Researcher: The target is a putative PIN-family toxin component of a toxin-antitoxin system from Actinomycetes, and the binder is a 91-residue minibinder.

Target sequence: MRRVLVDTNVVVSALIFPGSRPARALWTVIETERLVLTQWILDELRDVVGRKWPDRLSALDLFLGTVGYELLDAGSPGVEVRDVDDQRILDAAISGNVDVIVTGDKDFFALEIDRPLILTARDYLDSVAHQ

Starting binder: RKILSAEVQYYPQPKGKSYVIEKTVEDDDGDRESTVWVLAVRKESDDDDAPADVRVREATKKNGRLTRSEKFLHLKNKAELDAVVDDIVNN

In silico complex, binder last:
């Protein structure tokens, strides 16, 4: 099983739009891979859901507890990105030997690194559809 | 015991579908219990007569405690799947 980190915006989009590419990507990861999250992603998910849909916050926590995920430790500084929050995610993913990051954030796609693979929800879905 | 809310969300997938069922109940002591079920349904076809393999994951939070369970079902048709969902929602 690959260890796949899914960033906040993909998770939020997946939960709001059930038929969307983010939703299909998240569910493919949940059912066929090992979902990986950081504390930063969890905190950001709770902030976004708590502001926009406060009555859904306990459902979010239970959902994540139900499907299960690996909580990734904070990483060491390394390859720089512009956004501090993206930096924390990248550092953890590299230090933790994450296989794939699924994200729509273009700051990650500007990086010249071989691992982890950095894929949009679309590219992730295309990559697993040929298996 | 009293059902305070029950909501079902459906997520289509390339090889099947998932249901997320969220339910909150109040027991006779007034304590609240919240549960989420995730049903991952895999079918060979969309035919109502086609059997389904279902992975059921469940997590319950009551009084700050979280419990989890998982089971696998082999259901003979869509009617049996609908009955599983209805039982969760209504009981």

How does the binder sit?

Modeller: All structures and binding effects here are computed, and none is measured. The binder lays its strands across target helices and adjoining loops. Its Tyr11, Val20 and Val38 gather around target Trp27, while its Val36 and Ala59 meet target Thr66. Binder Glu22 forms a salt bridge with target Arg56, and binder Arg55 and Arg57 pair with target Glu31. Each candidate is compared with the template, the best design so far.

Researcher: In strand 3, binder Ala40 rests against target Glu31. What does A40S do?

Modeller: Predicted affinity is higher, and this becomes the template. Ser40 hydrogen-bonds to that glutamate, though binder Val36 loses target Thr66. A small hydroxyl probably suits the carboxylate better than a methyl group does.

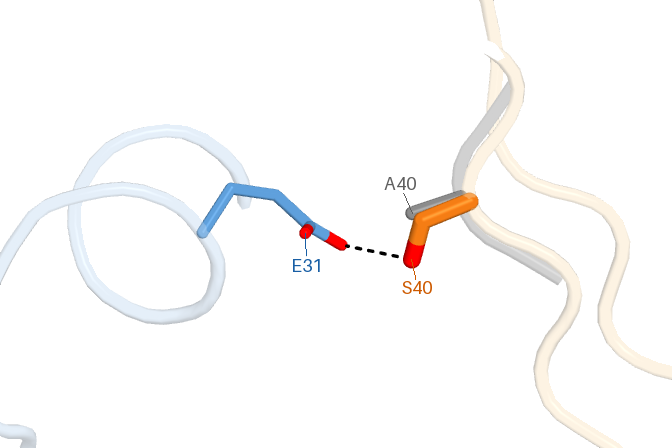
A40S beside target Glu31, with the old side chain gray, the new one orange and target residues blue. Only one of the repeated predictions is pictured each time, with dashes for its possible hydrogen bonds; only those that persist from model to model count as bonds in the text.

Researcher: And Y11Q+S40Y+R68W? Binder Tyr11 in strand 1 touches target Pro18 and Trp27, Ser40 bonds to target Glu31, and Arg68 in strand 5 bonds to the backbone of target Gly65.

Modeller: The calculation strongly disfavors it. No reliable binding arrangement emerges, and the damage cannot be assigned to any one substitution.

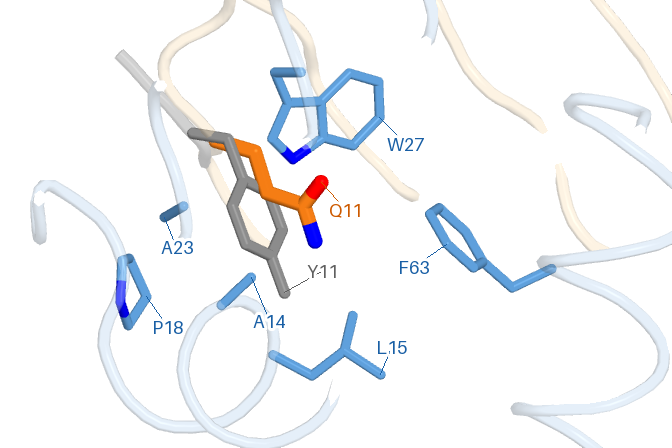
Y11Q near target Pro18 and Trp27, with the candidate laid onto the template's pose.

Researcher: Binder Lys61 in strand 4 only grazes target Leu62. What about K61L?

Modeller: Predicted binding is weaker, so the template stays. Leu61 packs against target Leu62, binder Tyr11 gains target Ala23, and binder Val36 regains target Thr66. These added contacts don't explain the decline.

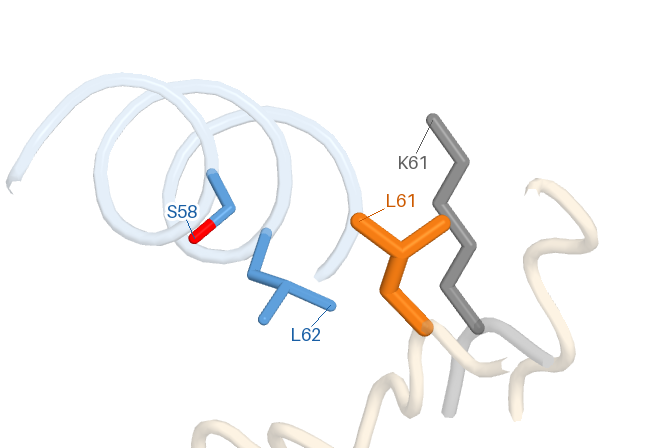
K61L beside target Ser58 and Leu62.

Researcher: Gln13, in a binder loop, lies against target Trp27. How does Q13K fare?

Modeller: Predicted affinity is lower. Lys13 leaves the tryptophan for a salt bridge with target Glu31, and new hydrogen bonds appear elsewhere. That glutamate already has partners, so another may not repay the lost packing.

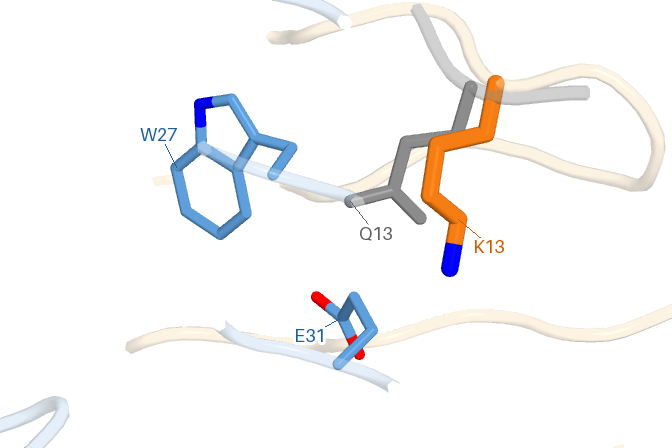
Q13K with target Trp27 and Glu31.

Researcher: What if Y11K replaces the binder ring that contacts target Pro18 and Trp27?

Modeller: The modelled interface deteriorates. Lys11 keeps only the tryptophan, while binder Gln9 and Pro12 lose target Pro18 and Gly19. The tyrosine probably helps seat strand 1 against that target loop.

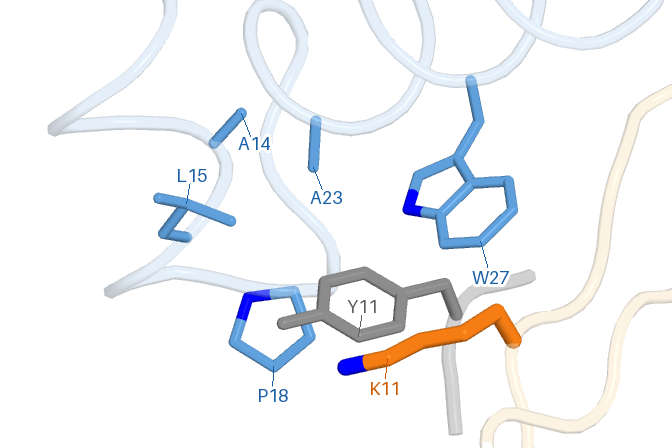
Y11K near target Pro18 and Trp27.

Researcher: And Y11F, at the same site between target Pro18 and Trp27?

Modeller: It is disfavored by the calculation, and Tyr11 stays. Phenylalanine retains both contacts, which suggests the hydroxyl matters, although the contacts in this template don't show why.

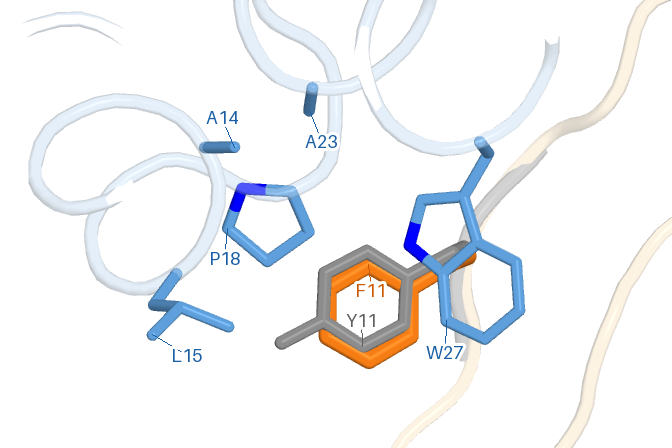
Y11F near target Pro18, Ala23 and Trp27.

Researcher: Y11A+E22R+E58K changes that tyrosine, binder Glu22 in strand 2, which pairs with target Arg56, and binder Glu58 in strand 4, which brushes target Thr66. What follows?

Modeller: Predicted binding is far weaker, and the binder cannot be placed with confidence. Removing the ring and setting arginine opposite arginine could both hurt, but their effects aren't separated.

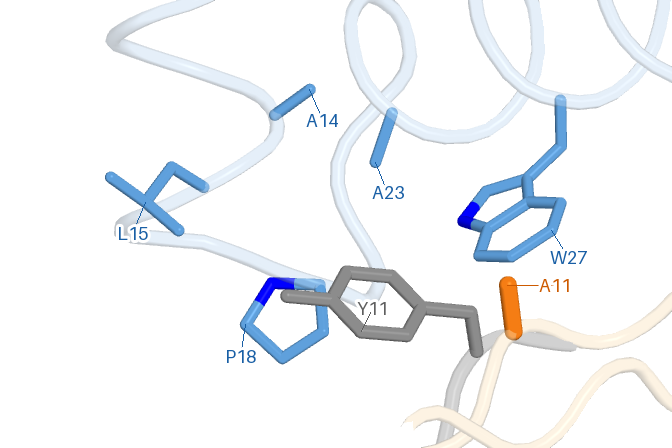
Y11A near target Pro18 and Trp27.

Researcher: Consider Q13K+S34L+V36R. Binder Gln13 touches target Trp27; in strand 3, Ser34 skims target Leu62 and Val36 packs against it.

Modeller: This is predicted to destabilize the complex greatly, leaving no dependable pose. A charge beside the target's leucine is a plausible cause, though Q13K is also disfavored alone.

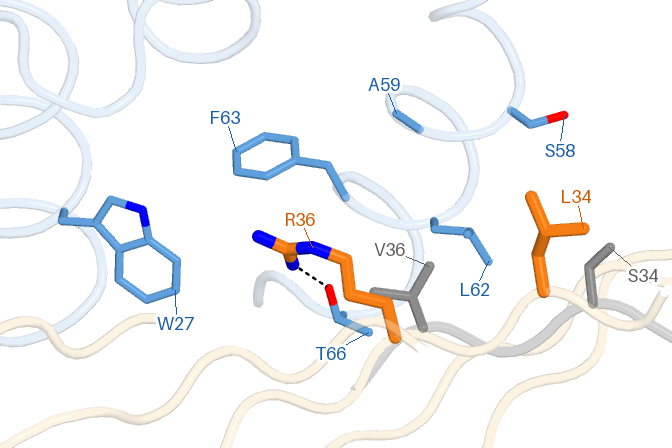
V36R and S34L near target Leu62, Phe63 and Thr66.

Researcher: What about E22N+V38A+R42S? Binder Glu22 pairs with target Arg56. In strand 3, Val38 nestles among target Trp27, Phe63, Thr66 and Val67, and binder Arg42 just reaches target Glu31.

Modeller: Predicted affinity is much lower. Asn22 loses the salt bridge, Ala38 makes only glancing contacts, and Ser42 has no steady partner. Lost charge pairing and a poorly filled hydrophobic patch may both contribute.

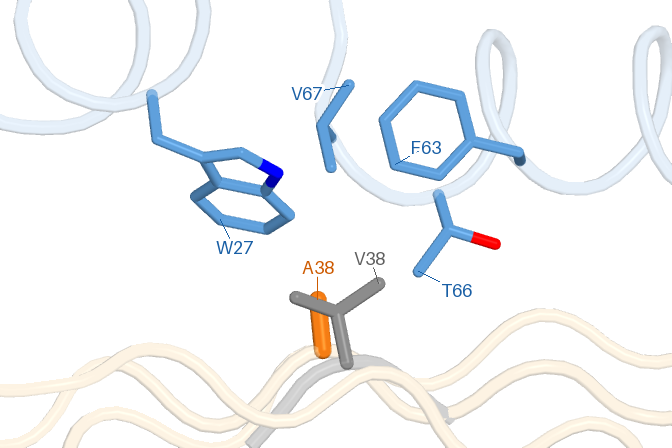
V38A among target Trp27, Phe63, Thr66 and Val67.

Researcher: What does S40Y do alone, replacing the binder serine bonded to target Glu31?

Modeller: The calculation disfavors it heavily and gives no trustworthy placement. Since alanine and serine both fit, tyrosine is probably too bulky here.

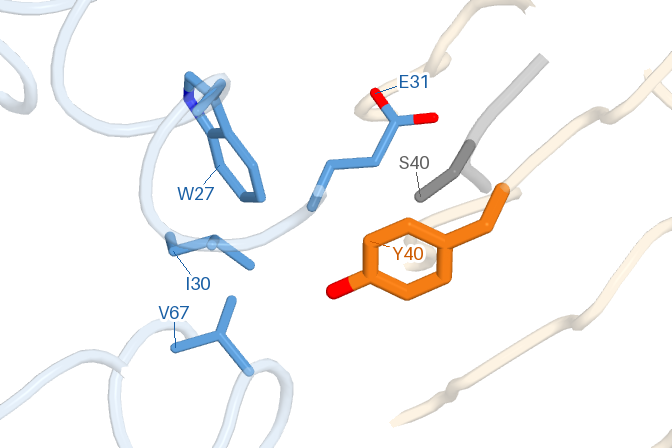
S40Y near target Trp27, Ile30 and Glu31.

Researcher: Binder Ala59 in strand 4 sits against target Thr66. How does A59Y compare?

Modeller: Predicted binding is much weaker, so the template still carries only A40S. The pose is too uncertain to read, but the strand likely runs too close to the target helix to admit a ring.

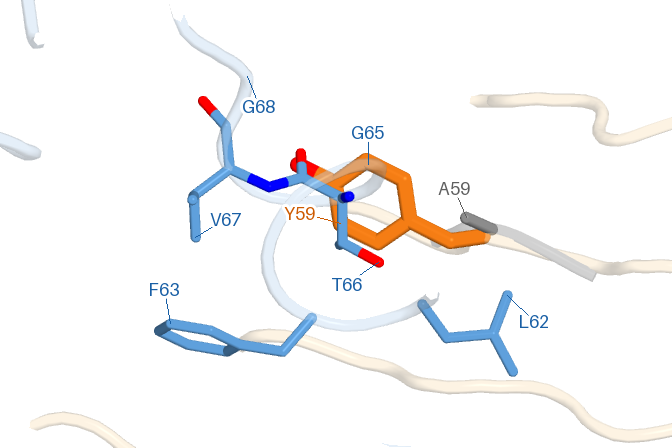
A59Y near target Gly65 and Thr66, with the candidate laid onto the template's pose.

Researcher: Binder Arg68 hydrogen-bonds to the backbone of target Gly65. What happens with R68K?

Modeller: Predicted affinity is essentially unchanged, and the template is kept. Lys68 scarcely reaches the glycine, and binder Pro12 loses target Gly19, suggesting neither contact contributes much.

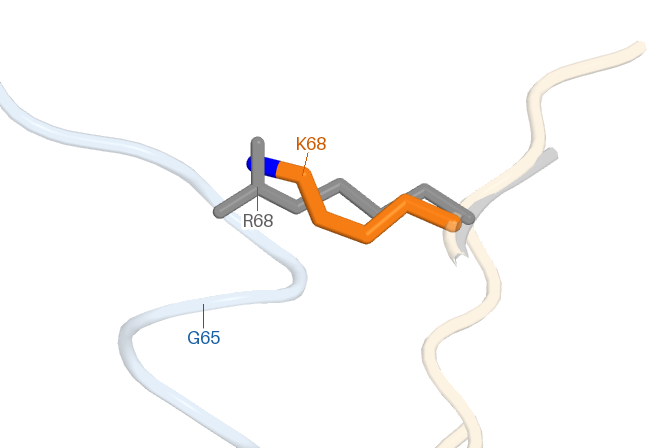
R68K beside target Gly65.

Researcher: And E58S+K61L+E70D? Binder Glu58 grazes target Thr66, binder Lys61 grazes target Leu62, and binder Glu70 in strand 5 has no steady target contact.

Modeller: The modelled interface improves greatly, and all three substitutions enter the template. Leu61 packs against target Ser58 and Leu62, while binder Ser58 and Asp70 gain nothing. Binder Tyr11 adds a hydrogen bond to the backbone of target Pro18 and packing with target Ala23 and Arg24, although some contacts go, including binder Glu7's salt bridge to target Arg56. K61L alone is disfavored, so the gain seems to need one or both companions, perhaps through a shift in seating.

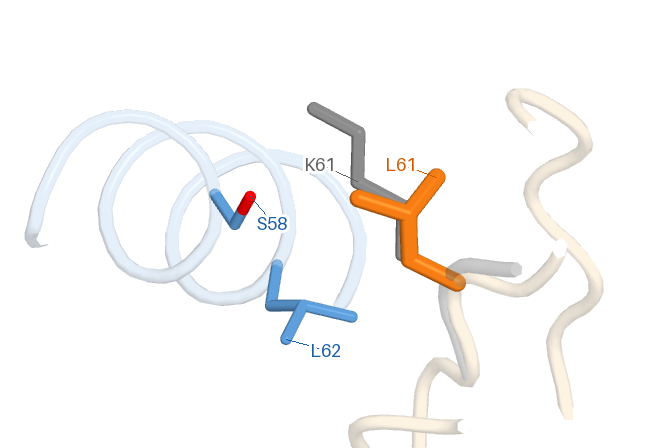
K61L beside target Ser58 and Leu62, with the old binder laid onto the new pose.

Researcher: With binder Leu61 now against target Ser58 and Leu62, what does L61F do?

Modeller: Predicted affinity is far lower. Phe61 hardly meets target Leu62, and binder Tyr11 loses its hydrogen bond and its contact with target Arg24. The rigid ring may fit poorly and shift the whole sheet.

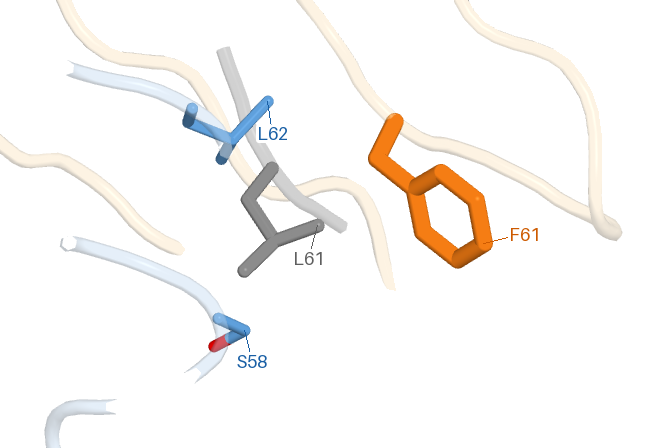
L61F beside target Ser58 and Leu62.

Researcher: Take Y11F+P14W+S58T. Binder Tyr11 bonds to target Pro18, binder Pro14 in the loop touches target Thr32, and binder Ser58 brushes target Thr66.

Modeller: The modelled interface deteriorates sharply. Phe11 cannot make the hydrogen bond and loses target Arg24, Trp14 lies against target Ala129 and Gln131 instead, and Thr58 stays marginal. Binder Gln13 also loses its hydrogen bond to target Thr28. The missing hydroxyl and a displaced loop may share the blame.

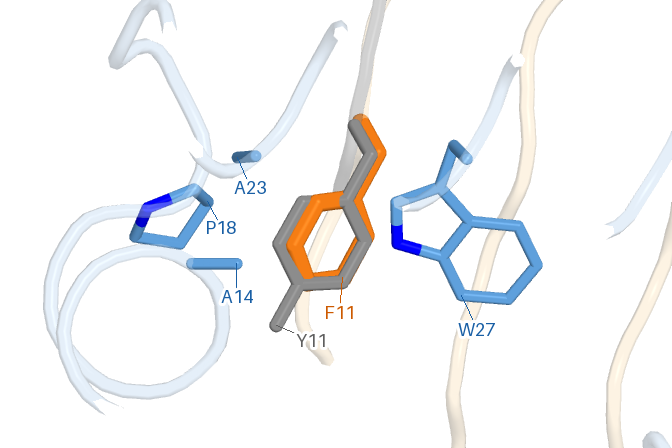
Y11F near target Pro18 and Trp27, with the old binder laid onto the new pose.

Researcher: Binder Val36 contacts target Leu62. What about V36M?

Modeller: It is predicted to stabilize the complex and is carried forward. Met36 keeps that leucine and reaches target Phe63, while binder Ala59 gains target Gly65. A longer, flexible nonpolar chain probably fills this hydrophobic patch better.

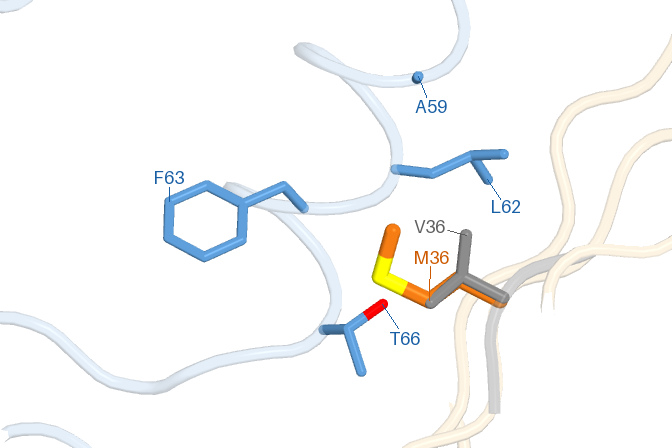
V36M beside target Leu62 and Phe63.

Researcher: In this template, binder Ser18 in strand 2 touches target Glu31. How does S18R fare?

Modeller: Predicted binding is weaker. Arg18 forms a salt bridge with that glutamate and lies against target Trp27, but binder Tyr11 loses target Ala23 and its bond to target Pro18. Accommodating arginine seems to unseat strand 1.

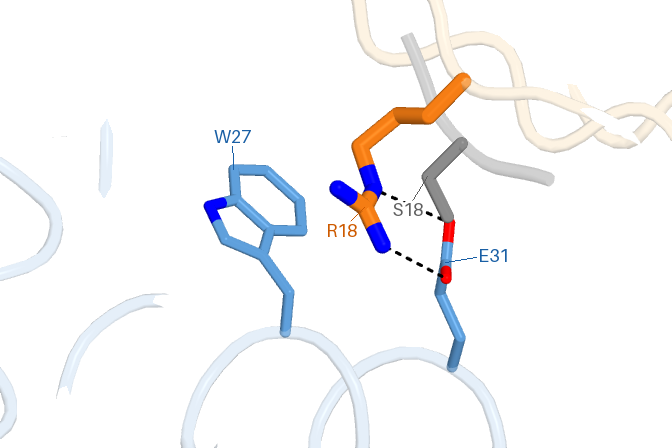
S18R with target Trp27 and Glu31.

Researcher: And P12L+P14R+V20R? Binder Pro12 in strand 1 now lacks a steady partner, Pro14 touches target Thr32, and binder Val20 in strand 2 touches target Trp27.

Modeller: It is strongly disfavored by the calculation. Leu12 finds no partner, and Arg14 only skims target Gln131. Binder Arg20 keeps the tryptophan and bonds to the backbone of target Ala14, but binder Tyr11 loses its hydrogen bond and some packing. Crowding by Arg20 is possible, though either proline change could matter.

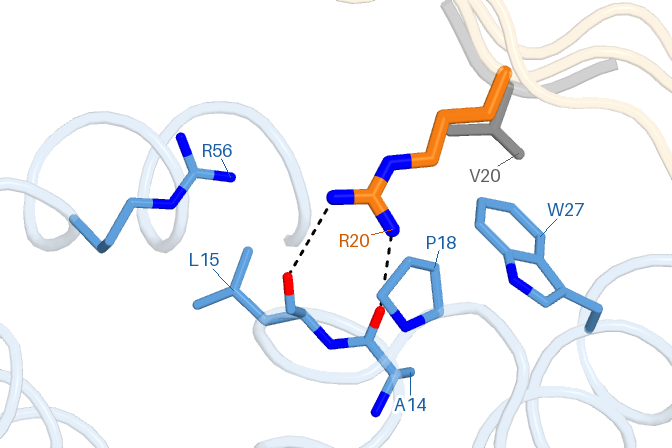
V20R near target Ala14 and Trp27.

Researcher: What about V20M+M36R+L61F? Binder Val20 meets target Trp27, Met36 meets target Leu62 and Phe63, and binder Leu61 meets target Ser58 and Leu62.

Modeller: Predicted affinity is much lower, with no credible pose, so the template stands. L61F is already strongly disfavored alone, and arginine at 36 probably suits its nonpolar surroundings poorly.

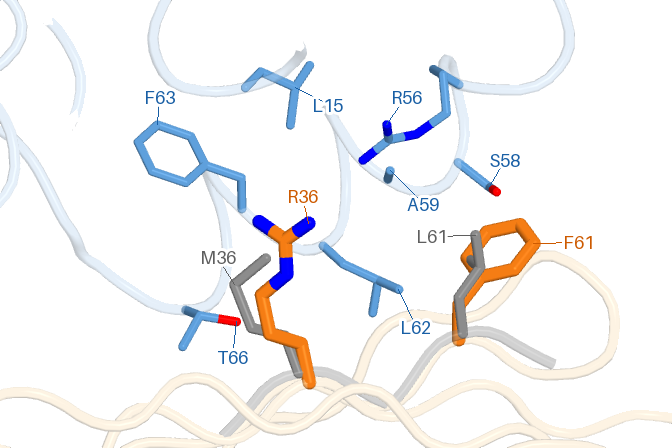
M36R and L61F near target Ser58, Leu62 and Phe63.

Researcher: Which design comes out best overall?

Modeller: The one carrying V36M+A40S+E58S+K61L+E70D. Its predicted binding is far stronger than the starting design's, and its interface is modelled with confidence.

Its sequence: RKILSAEVQYYPQPKGKSYVIEKTVEDDDGDRESTMWVLSVRKESDDDDAPADVRVRSATLKNGRLTRSDKFLHLKNKAELDAVVDDIVNN

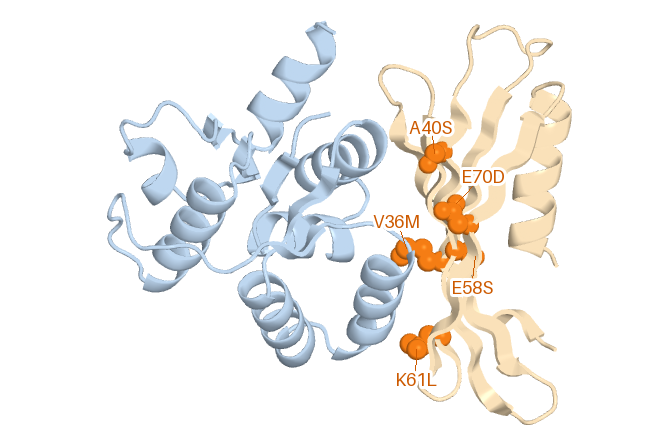
The final complex, with the target pale blue, the binder pale orange and side chains that differ from the start as orange spheres.

Researcher: What does this target want from a binder?

Modeller: The predictions favor a sheet that covers target Trp27, Leu62, Phe63 and Thr66 with closely fitting nonpolar side chains. On the binder, that means valines at 20 and 38, methionine at 36 and a small alanine at 59. Leucine at 61 is favored in the company of E58S and E70D, but not alone.

They also favor tyrosine at binder position 11, whose ring meets target Trp27 while its hydroxyl bonds to the backbone of target Pro18, and a small hydrogen-bond donor at 40 facing target Glu31. The best design keeps salt bridges from binder Glu22 to target Arg56 and from binder Arg57 to target Glu31, though neither is tested alone. Position 68 accepts arginine or lysine.

The calculation disfavors replacing binder Tyr11, putting tyrosine at 40 or 59 or phenylalanine at 61, and adding positive residues at 13 or 18, even when they form salt bridges. Arginine at 20 or 36 and alanine at 38 look risky, but appear only in combinations. A new contact needs to be weighed against what it displaces, especially around binder Tyr11.